The target is the tRNA threonylcarbamoyladenosine biosynthesis protein TsaB from Aquisalimonas.

Target sequence: MLALDAVTDACSVAVHDGDRVFCRFAVMPRQHAARMLPLIDEVLEEAGLVAADLGAVAWGHGPGAFTGVRIAAGVVQGIAWSRELPVVGVSTLAALAQGAYRRHGVRTVWSALDARMGEVYWGGYVLEEGADVMVAAVPDCVGDPAQVPVSRALADAAGIGTGWQAYRQALTERVGSPALVDGEALPDARDMLPLARHALRAGQWTTARDAAPVYLRDRVTG

Starting nanobody, numbered sequentially along the chain: DVQLVESGGGLVQAGGSLRLSCAASGFNFYIIAEYWGRQAPGKGREWVSGIIPYLNVTYYASSVKGRFTISRDNAKNTLYLQMNNLKPEDTALYYCATLAVPVDNPGGVYDYWGQGTQVTVSS

This is the structural model for those sequences.
């Protein structure tokens, strides 16, 4: 399985060969076009694979930056269509939560990305024990940091993502002060692999034609 | 200015072959993907074939798989579509397209389209 993410300032790729994970992660603002395809080639070469060997493709389908999501969608569509591969769109907020589980062992996460214009992309995630994957308890949304949805199930959640750096005071007043905050965390394609494998086992995948970005703002901007 | 110019269309009998070319000029871009589309009279556009040149990945619509071959000449910056065993239902305006990012504006991503070349397959 190959996973791609380019919806933030980071560009990352990961491949699971059935036994091991090979990954690349780079923070390179506005360089996604120059870096994504080389990074894919590097991880495939390290794994001893070519694109023709892939059994599925996963990608960060949003929320996030339009240019990065569009580039990732174009690459995913081409790879998946070539061999009629299953495609799994992964929430970038879910990937943040999964990364926090991997790094810190946290079982509950308020994922937040800075959505610009005084708004935040927001979602609440809890660990599904046994599967060791983060699942949504509060669905992904966009809105005012002072008005984000809350849940008692997330009373002890870590605060993860750039939204916590941008809107810490408003989010703290809304949901309390998390014991762990990482406002510099970015989504990583390696954390999409377990989420996408879980989705595949549950029959939750699409064709290349249906690989569409998730736009939480219902607005078209140029 | 970026230009995509298709050539190689024409009238051909069923079972015949044509080779389409798409010459690109004015390119200072990172090319993500290139493809051929077609539009039959009174129908919508459809994807025919595509390529991700960097990864050496090619793909085909089920209606043309095994009959059409996409290829690229990197030295000439030219995309090709070899069309064999043509059928009347292949009659369409064929156009090339490129998903690309300008080297001088890497925050932008654009779909560029050619004007198309007509392919007519007689019974």
């Amino acid at each position: 399985m190959l996973a791609l993410d380019a919806v933030t300032d980071a560009c990352s790729v990961a491949v699971h060969d059935g036994d091991r994970v090979f990954c690349r992660f780079a923070v390179m603002p506005r360089q996604h076009a120059a870096r994504m395809l080389p990074l894919i080639d590097e991880v495939l070469e390290e794994a001893g694979l070519v694109a023709a060997d892939l059994g599925a493709v996963a990608w960060g389908h949003g929320p996030g930056a339009f240019t990065g999501v569009r580039i990732a969608a174009g690459v995913v569509q081409g790879i998946a269509w070539s061999r009629e591969l299953p495609v799994v769109g992964v929430s970038t907020l879910a990937a943040l939560a999964q990364g926090a589980y991997r790094r810190h062992g946290v079982r509950t996460v308020w994922s937040a990305l800075d959505a610009r214009m005084g708004e935040v992309y927001w979602g609440g995630y809890v660990l599904e024990e046994g599967a060791d994957v983060m699942v949504a308890a509060v669905p992904d949304c966009v809105g005012d940091p002072a008005q984000v949805p809350v849940s008692r199930a997330l009373a002890d959640a870590a605060g993860i993502g750039t939204g916590w750096q941008a809107y810490r005071q408003a989010l703290t007043e809304r949901v309390g002060s998390p014991a762990l905050v990482d406002g510099e965390a970015l989504p990583d394609a390696r954390d999409m692999l377990p989420l996408a494998r879980h989705a595949l086992r549950a029959g939750q995948w699409t064709t290349a034609r249906d690989a569409a970005p998730v736009y939480l703002r219902d607005r078209v901007t140029g | 200015d970026v230009q995509l110019v298709e050539s190689g269309g024409g009238l051909v009998q069923a079972g015949g072959s044509l080779r389409l070319s798409c010459a690109a000029s004015g390119f200072n871009f990172y090319i993500i993907a290139e493809y051929w589309g077609r539009q039959a009279p009174g129908k919508g556009r459809e994807w025919v074939s595509g390529i991700i040149p960097y990864l050496n990945v090619t793909y085909y619509a089920s209606s043309v798989k095994g009959r059409f071959t996409i290829s690229r000449d990197n030295a000439k910056n030219t995309l090709y579509l070899q069309m064999n065993n043509l059928k009347p239902e292949d009659t369409a305006l064929y156009y090339c397209a490129t998903l690309a990012v300008p080297v001088d504006n890497p925050g932008g991503v654009y779909d560029y389209w050619g004007q198309g070349t007509q392919v007519t397959v007689s019974s």

All structures and outcomes described here were computed, and none was measured in an experiment.

The first step made two changes in the binder's CDR1, I31H and I32V, and predicted recognition of the target was poorer. I32 had rested against the target's A33 and I71, while I31 only grazed its L37. The variant could not be placed reliably on the target, so there were no new contacts to explain the loss. Both changes were dropped.

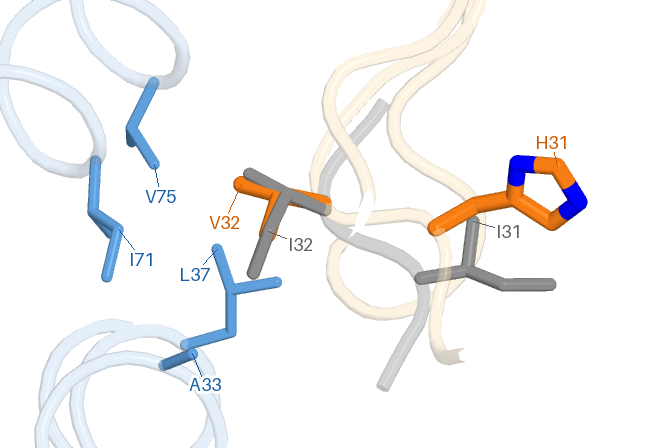
I31H and I32V, with old side chains in gray, new ones in orange, and target residues A33, L37, I71 and V75 in blue. Dashes in these pictures mark polar contacts in a single prediction; the text goes by what most predictions agree on, which may be fewer bonds.

For P106E, in CDR3, the computation gave weaker binding. Proline and glutamate both lay against the target's R30, but the new acid formed no salt bridge with it. Proline, which was retained, may have helped by holding the loop in shape.

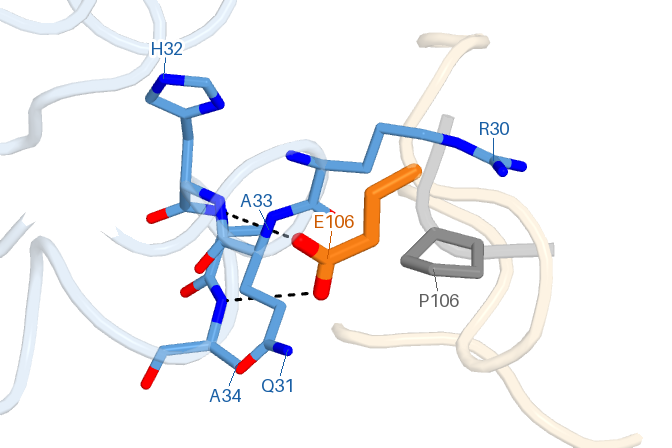
P106E beside target residues R30 to A34.

With G107D applied at the next CDR3 position, binding was predicted to be enhanced. The backbone hydrogen bond to the target's T67 survived, and aspartate added a contact with its R30. A negative charge near that arginine plausibly helped, although no salt bridge appeared. This became the best design so far.

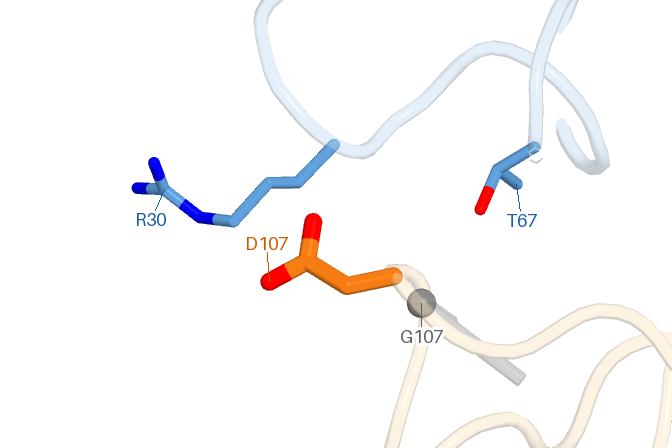
G107D with target residues R30 and T67.

Modelled binding under F29S and A33Q in the binder's CDR1, together with Y59N in CDR2, was improved. Position 29 had no lasting contact before or after. Unlike alanine, Q33 reached the target, hydrogen bonding to Q77 and the backbone of G74. Y59 had leaned on the target's G78, W81 and S82, whereas N59 hydrogen bonded to S82 and the G78 backbone. The two amides seemed to suit the polar groups along this helix and the loop after it. All three changes were carried forward.

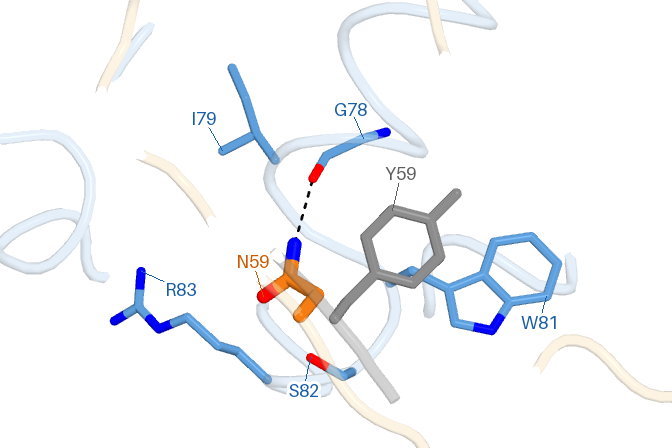
Y59N with target residues G78 to R83.

The computed verdict on I32M, Y54R and D107V, one in each CDR, was greatly reduced binding. M32 traded the target's I71 and G74 for L37 and V75. R54 lost the tyrosine's contact with target D41 despite their opposite charges, and V107 lost target R30. The binder's Q33 also gave up its bond to Q77. Any of these losses could have mattered, and the set was discarded.

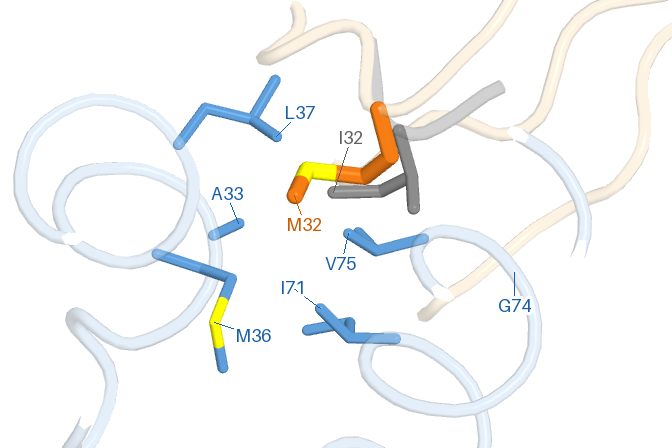
I32M among target residues A33, L37, I71, G74 and V75.

In the variant with Q33R in CDR1 and V57F in CDR2, predicted recognition was better. R33 kept a hydrogen bond to the target's Q77 and, in place of the bond to G74, laid its long side chain along G74, G78 and W81. V57 had hardly reached the target, but F57 covered A51, A52, G78 and I79. Both larger residues probably buried more surface, though their shares could not be separated. The binder's N59 now bonded to the backbone of target I79. Both changes joined the best design so far.

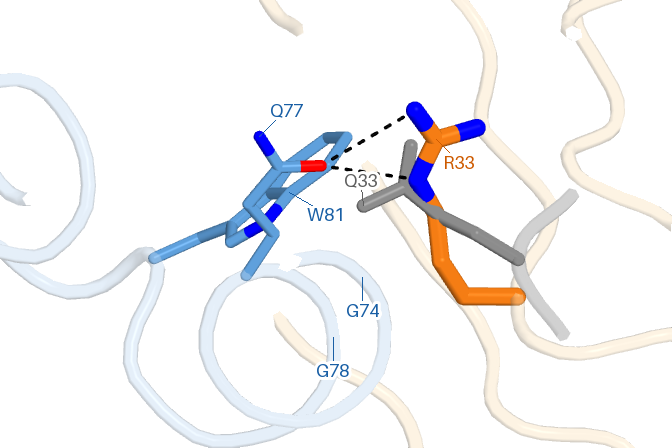
Q33R with target residues G74, Q77, G78 and W81.

The next step, I52W in CDR2, gave much weaker computed binding. Isoleucine had fitted against the target's L37, G78 and I79, whereas tryptophan met V75 and G78. Nearby, the binder's L55 lost target L37, and N59 lost its hydrogen bond. The ring was probably too bulky and displaced its neighbours, so I52 stayed.

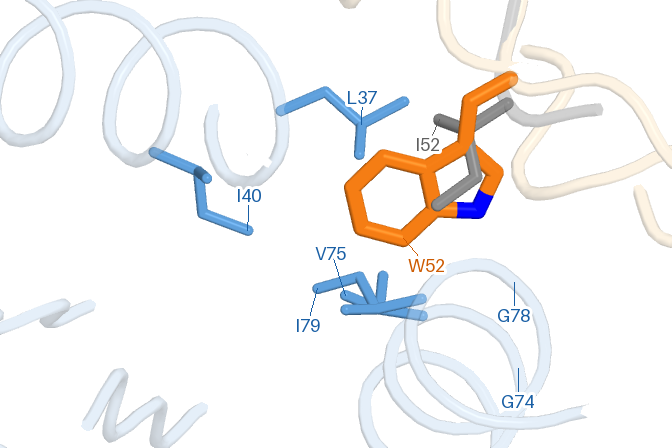
I52W among target residues L37, V75, G78 and I79.

With L99D applied in CDR3, binding was predicted to be sharply reduced. Leucine had only brushed the target's R70 and G74, and aspartate made no stable contact, even with the arginine. The binder's N59 again lost its hydrogen bond. These contacts hardly explained so large a drop, which may have reflected the cost of partly burying an unpaired charge. Leucine was kept.

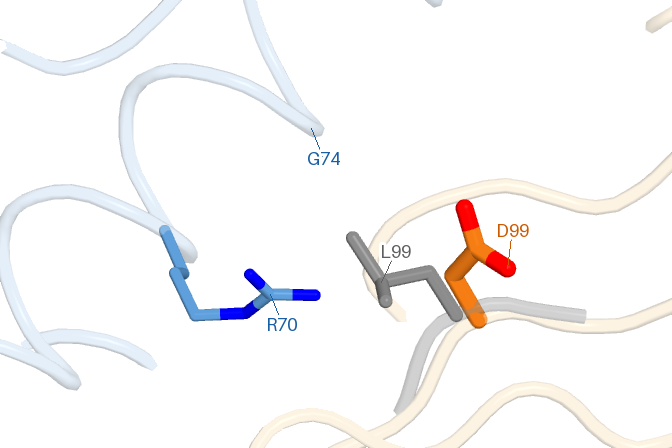
L99D with target residues R70 and G74.

Predicted binding under P106D, in CDR3, was impaired. Aspartate touched the target's R30 as proline had, so the contacts offered no explanation. Both acids had now fallen short here, suggesting that proline's constraint on the backbone was worth more than a charge. The change was dropped.

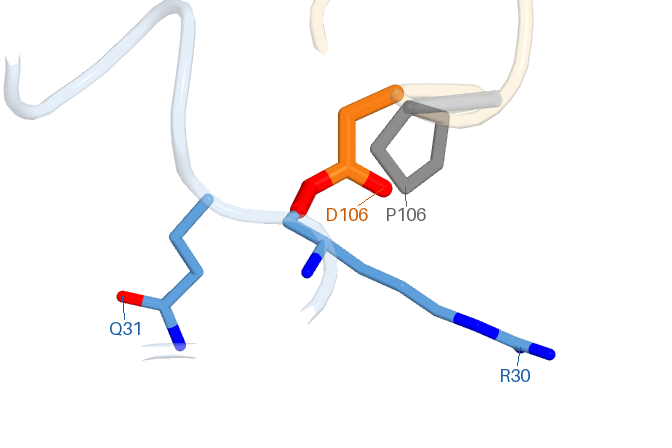
P106D with target residues R30 and Q31.

The modelled verdict on I52L and Y54N, both in CDR2, was reduced binding. L52 held the target's G78 and I79 but lost L37. N54 reached only L37, where tyrosine had also spanned P38 and D41. The pair apparently covered this target helix less well and was not kept.

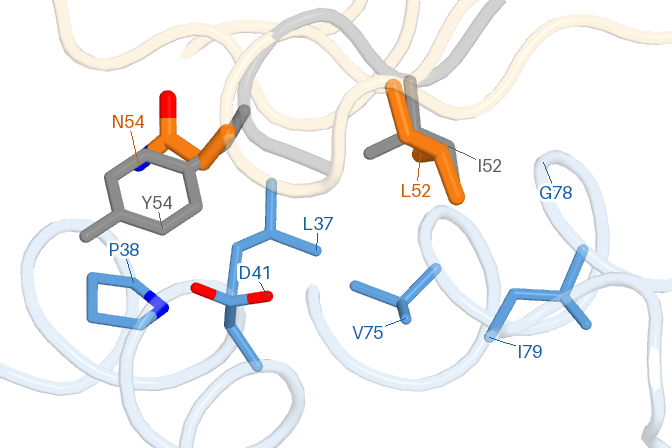
I52L and Y54N with target residues L37, P38, D41, G78 and I79.

In the variant combining Y35F in CDR1 with L99I and D107S in CDR3, predicted recognition was poorer. Without its hydroxyl, residue 35 no longer met the target's W81, and I99 made no consistent contact. S107 kept the backbone bond to target T67, but both it and P106 lost R30. Even conservative changes could therefore remove contacts, and all three were set aside.

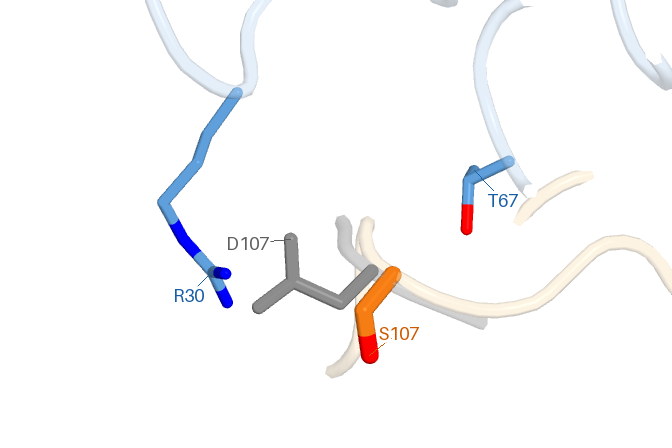
D107S with target residues R30 and T67.

For N59L in CDR2 with D107V and V109I in CDR3, computed binding was much weaker. V107 and I109 reproduced the earlier contacts with the target's R30, T67, R70 and I71. L59 lay against target I79 and R83, but its side chain could not hydrogen bond. That missing bond and the lost charge at 107 were both plausible causes, and none of the changes was adopted.

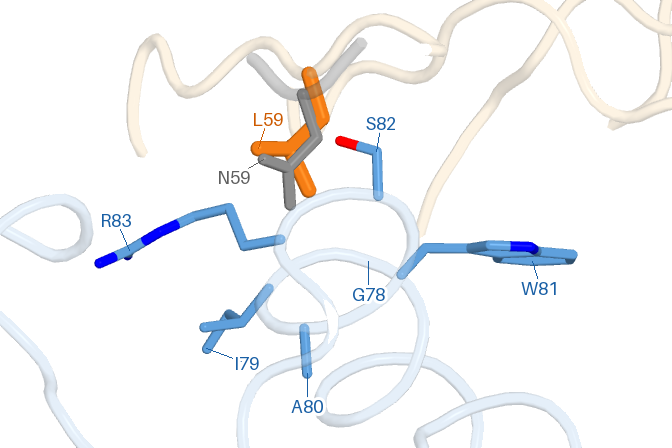
N59L with target residues G78 to R83.

With I52Y and F57L applied in CDR2, binding was expected to fall steeply. Y52 retained only the target's G78, and L57 only its I79, while the binder's N59 lost its hydrogen bond. A ring at 52 may again have crowded the loop, and leucine seemed too small to cover the phenylalanine's patch. The best design so far stood.

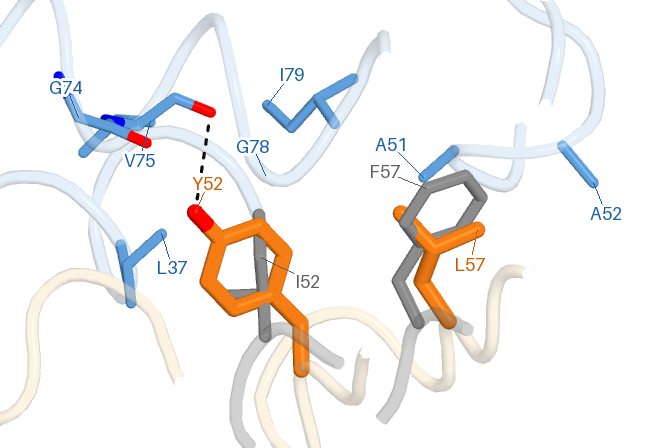
I52Y and F57L with target residues L37, A51, A52, G78 and I79.

Under N59Y, which restored the starting CDR2 residue, modelled binding was impaired. Tyrosine returned to the target's G78, W81 and S82 but gave up the hydrogen bond to the I79 backbone. Because this reversal was made alone, it showed that asparagine contributed in this design, probably because a well-placed hydrogen bond outweighed broader contact. N59 was retained.

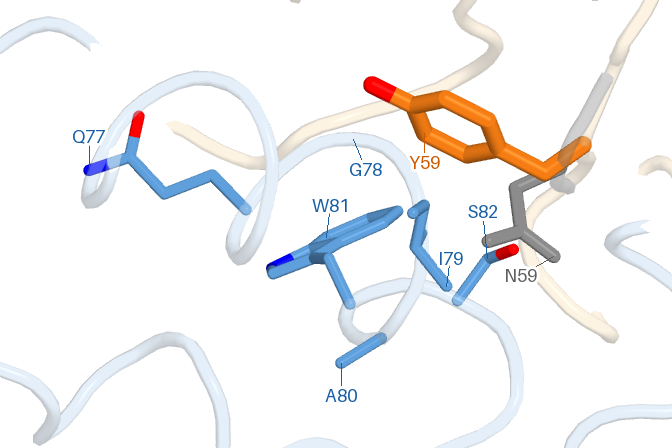
N59Y with target residues Q77 to S82.

The predicted verdict on I52Y, Y54M and L55K, all in CDR2, was greatly reduced binding. Yet Y52 hydrogen bonded to the target backbone at G74, V75 and G78, M54 met L37, I40, D41 and I79, and K55 formed a salt bridge with target E45. The new contacts thus did not explain the outcome. Positions 52 and 55 both left target L37, so polar groups may have been poor substitutes on this hydrophobic patch. The set was rejected.

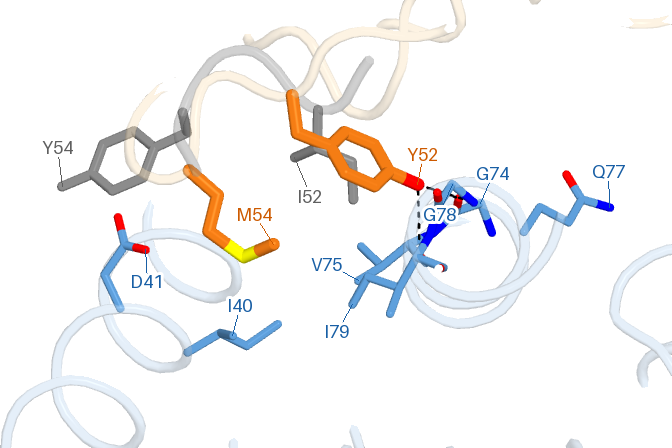
I52Y and Y54M with target residues I40, D41, G74, V75, G78 and I79.

In the variant with R33N in CDR1 and N59Y in CDR2, computed recognition was poorer. The short N33 bonded to the target's G74 backbone but no longer reached Q77, G78 or W81. Y59 again exchanged a hydrogen bond for contact with target G78 and W81. Since N59Y had been unfavorable alone, the effect of R33N remained uncertain. Neither was kept.

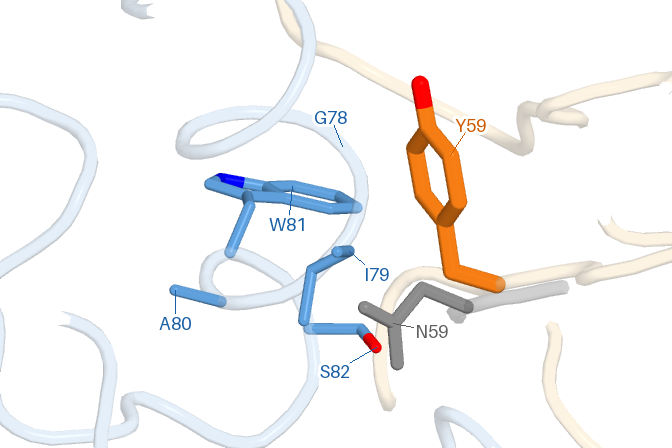
N59Y with target residues G78 to S82.

The best design overall carried F29S, A33R, V57F, Y59N and G107D. It was predicted to bind far better than the starting nanobody, with a confidently modelled interface.

Final sequence: DVQLVESGGGLVQAGGSLRLSCAASGFNSYIIREYWGRQAPGKGREWVSGIIPYLNFTNYASSVKGRFTISRDNAKNTLYLQMNNLKPEDTALYYCATLAVPVDNPDGVYDYWGQGTQVTVSS

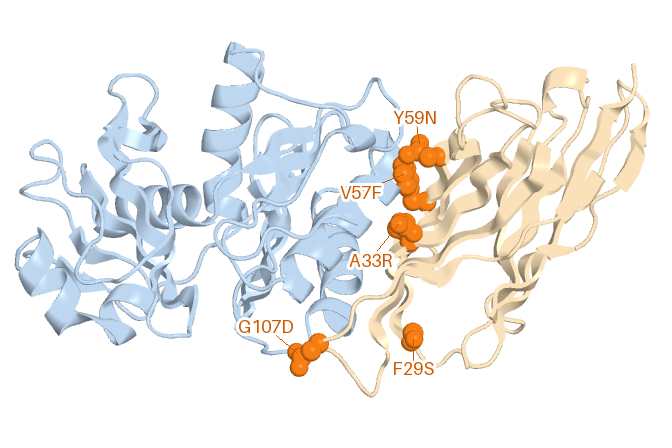
The whole final complex, with the target in pale blue, the binder in pale orange and side chains that differ from the start as orange spheres.

The predictions favored a binder that covered the target's helices with closely fitting nonpolar side chains. In CDR2, this meant a compact I52, an aromatic Y54 and an aliphatic L55 around the target's L37, with a broad F57 over its A51, A52 and I79. The binder's Y30, I32, V101 and V109 extended that coverage around target A33 and I71, while Y35 and W47 met target W81. Polar residues were favored at specific sites: a long hydrogen-bonding side chain at 33 for target Q77, a small amide at 59 for the I79 backbone, and aspartate at 107 beside R30.

Single changes supported I52, N59, L99, P106 and D107 most directly, while the other preferences rested on combined changes or on contacts alone. The predictions argued against large rings at 52, tyrosine at 59, and acids at 99 or 106, where a nearby target arginine was not enough to make a negative charge useful.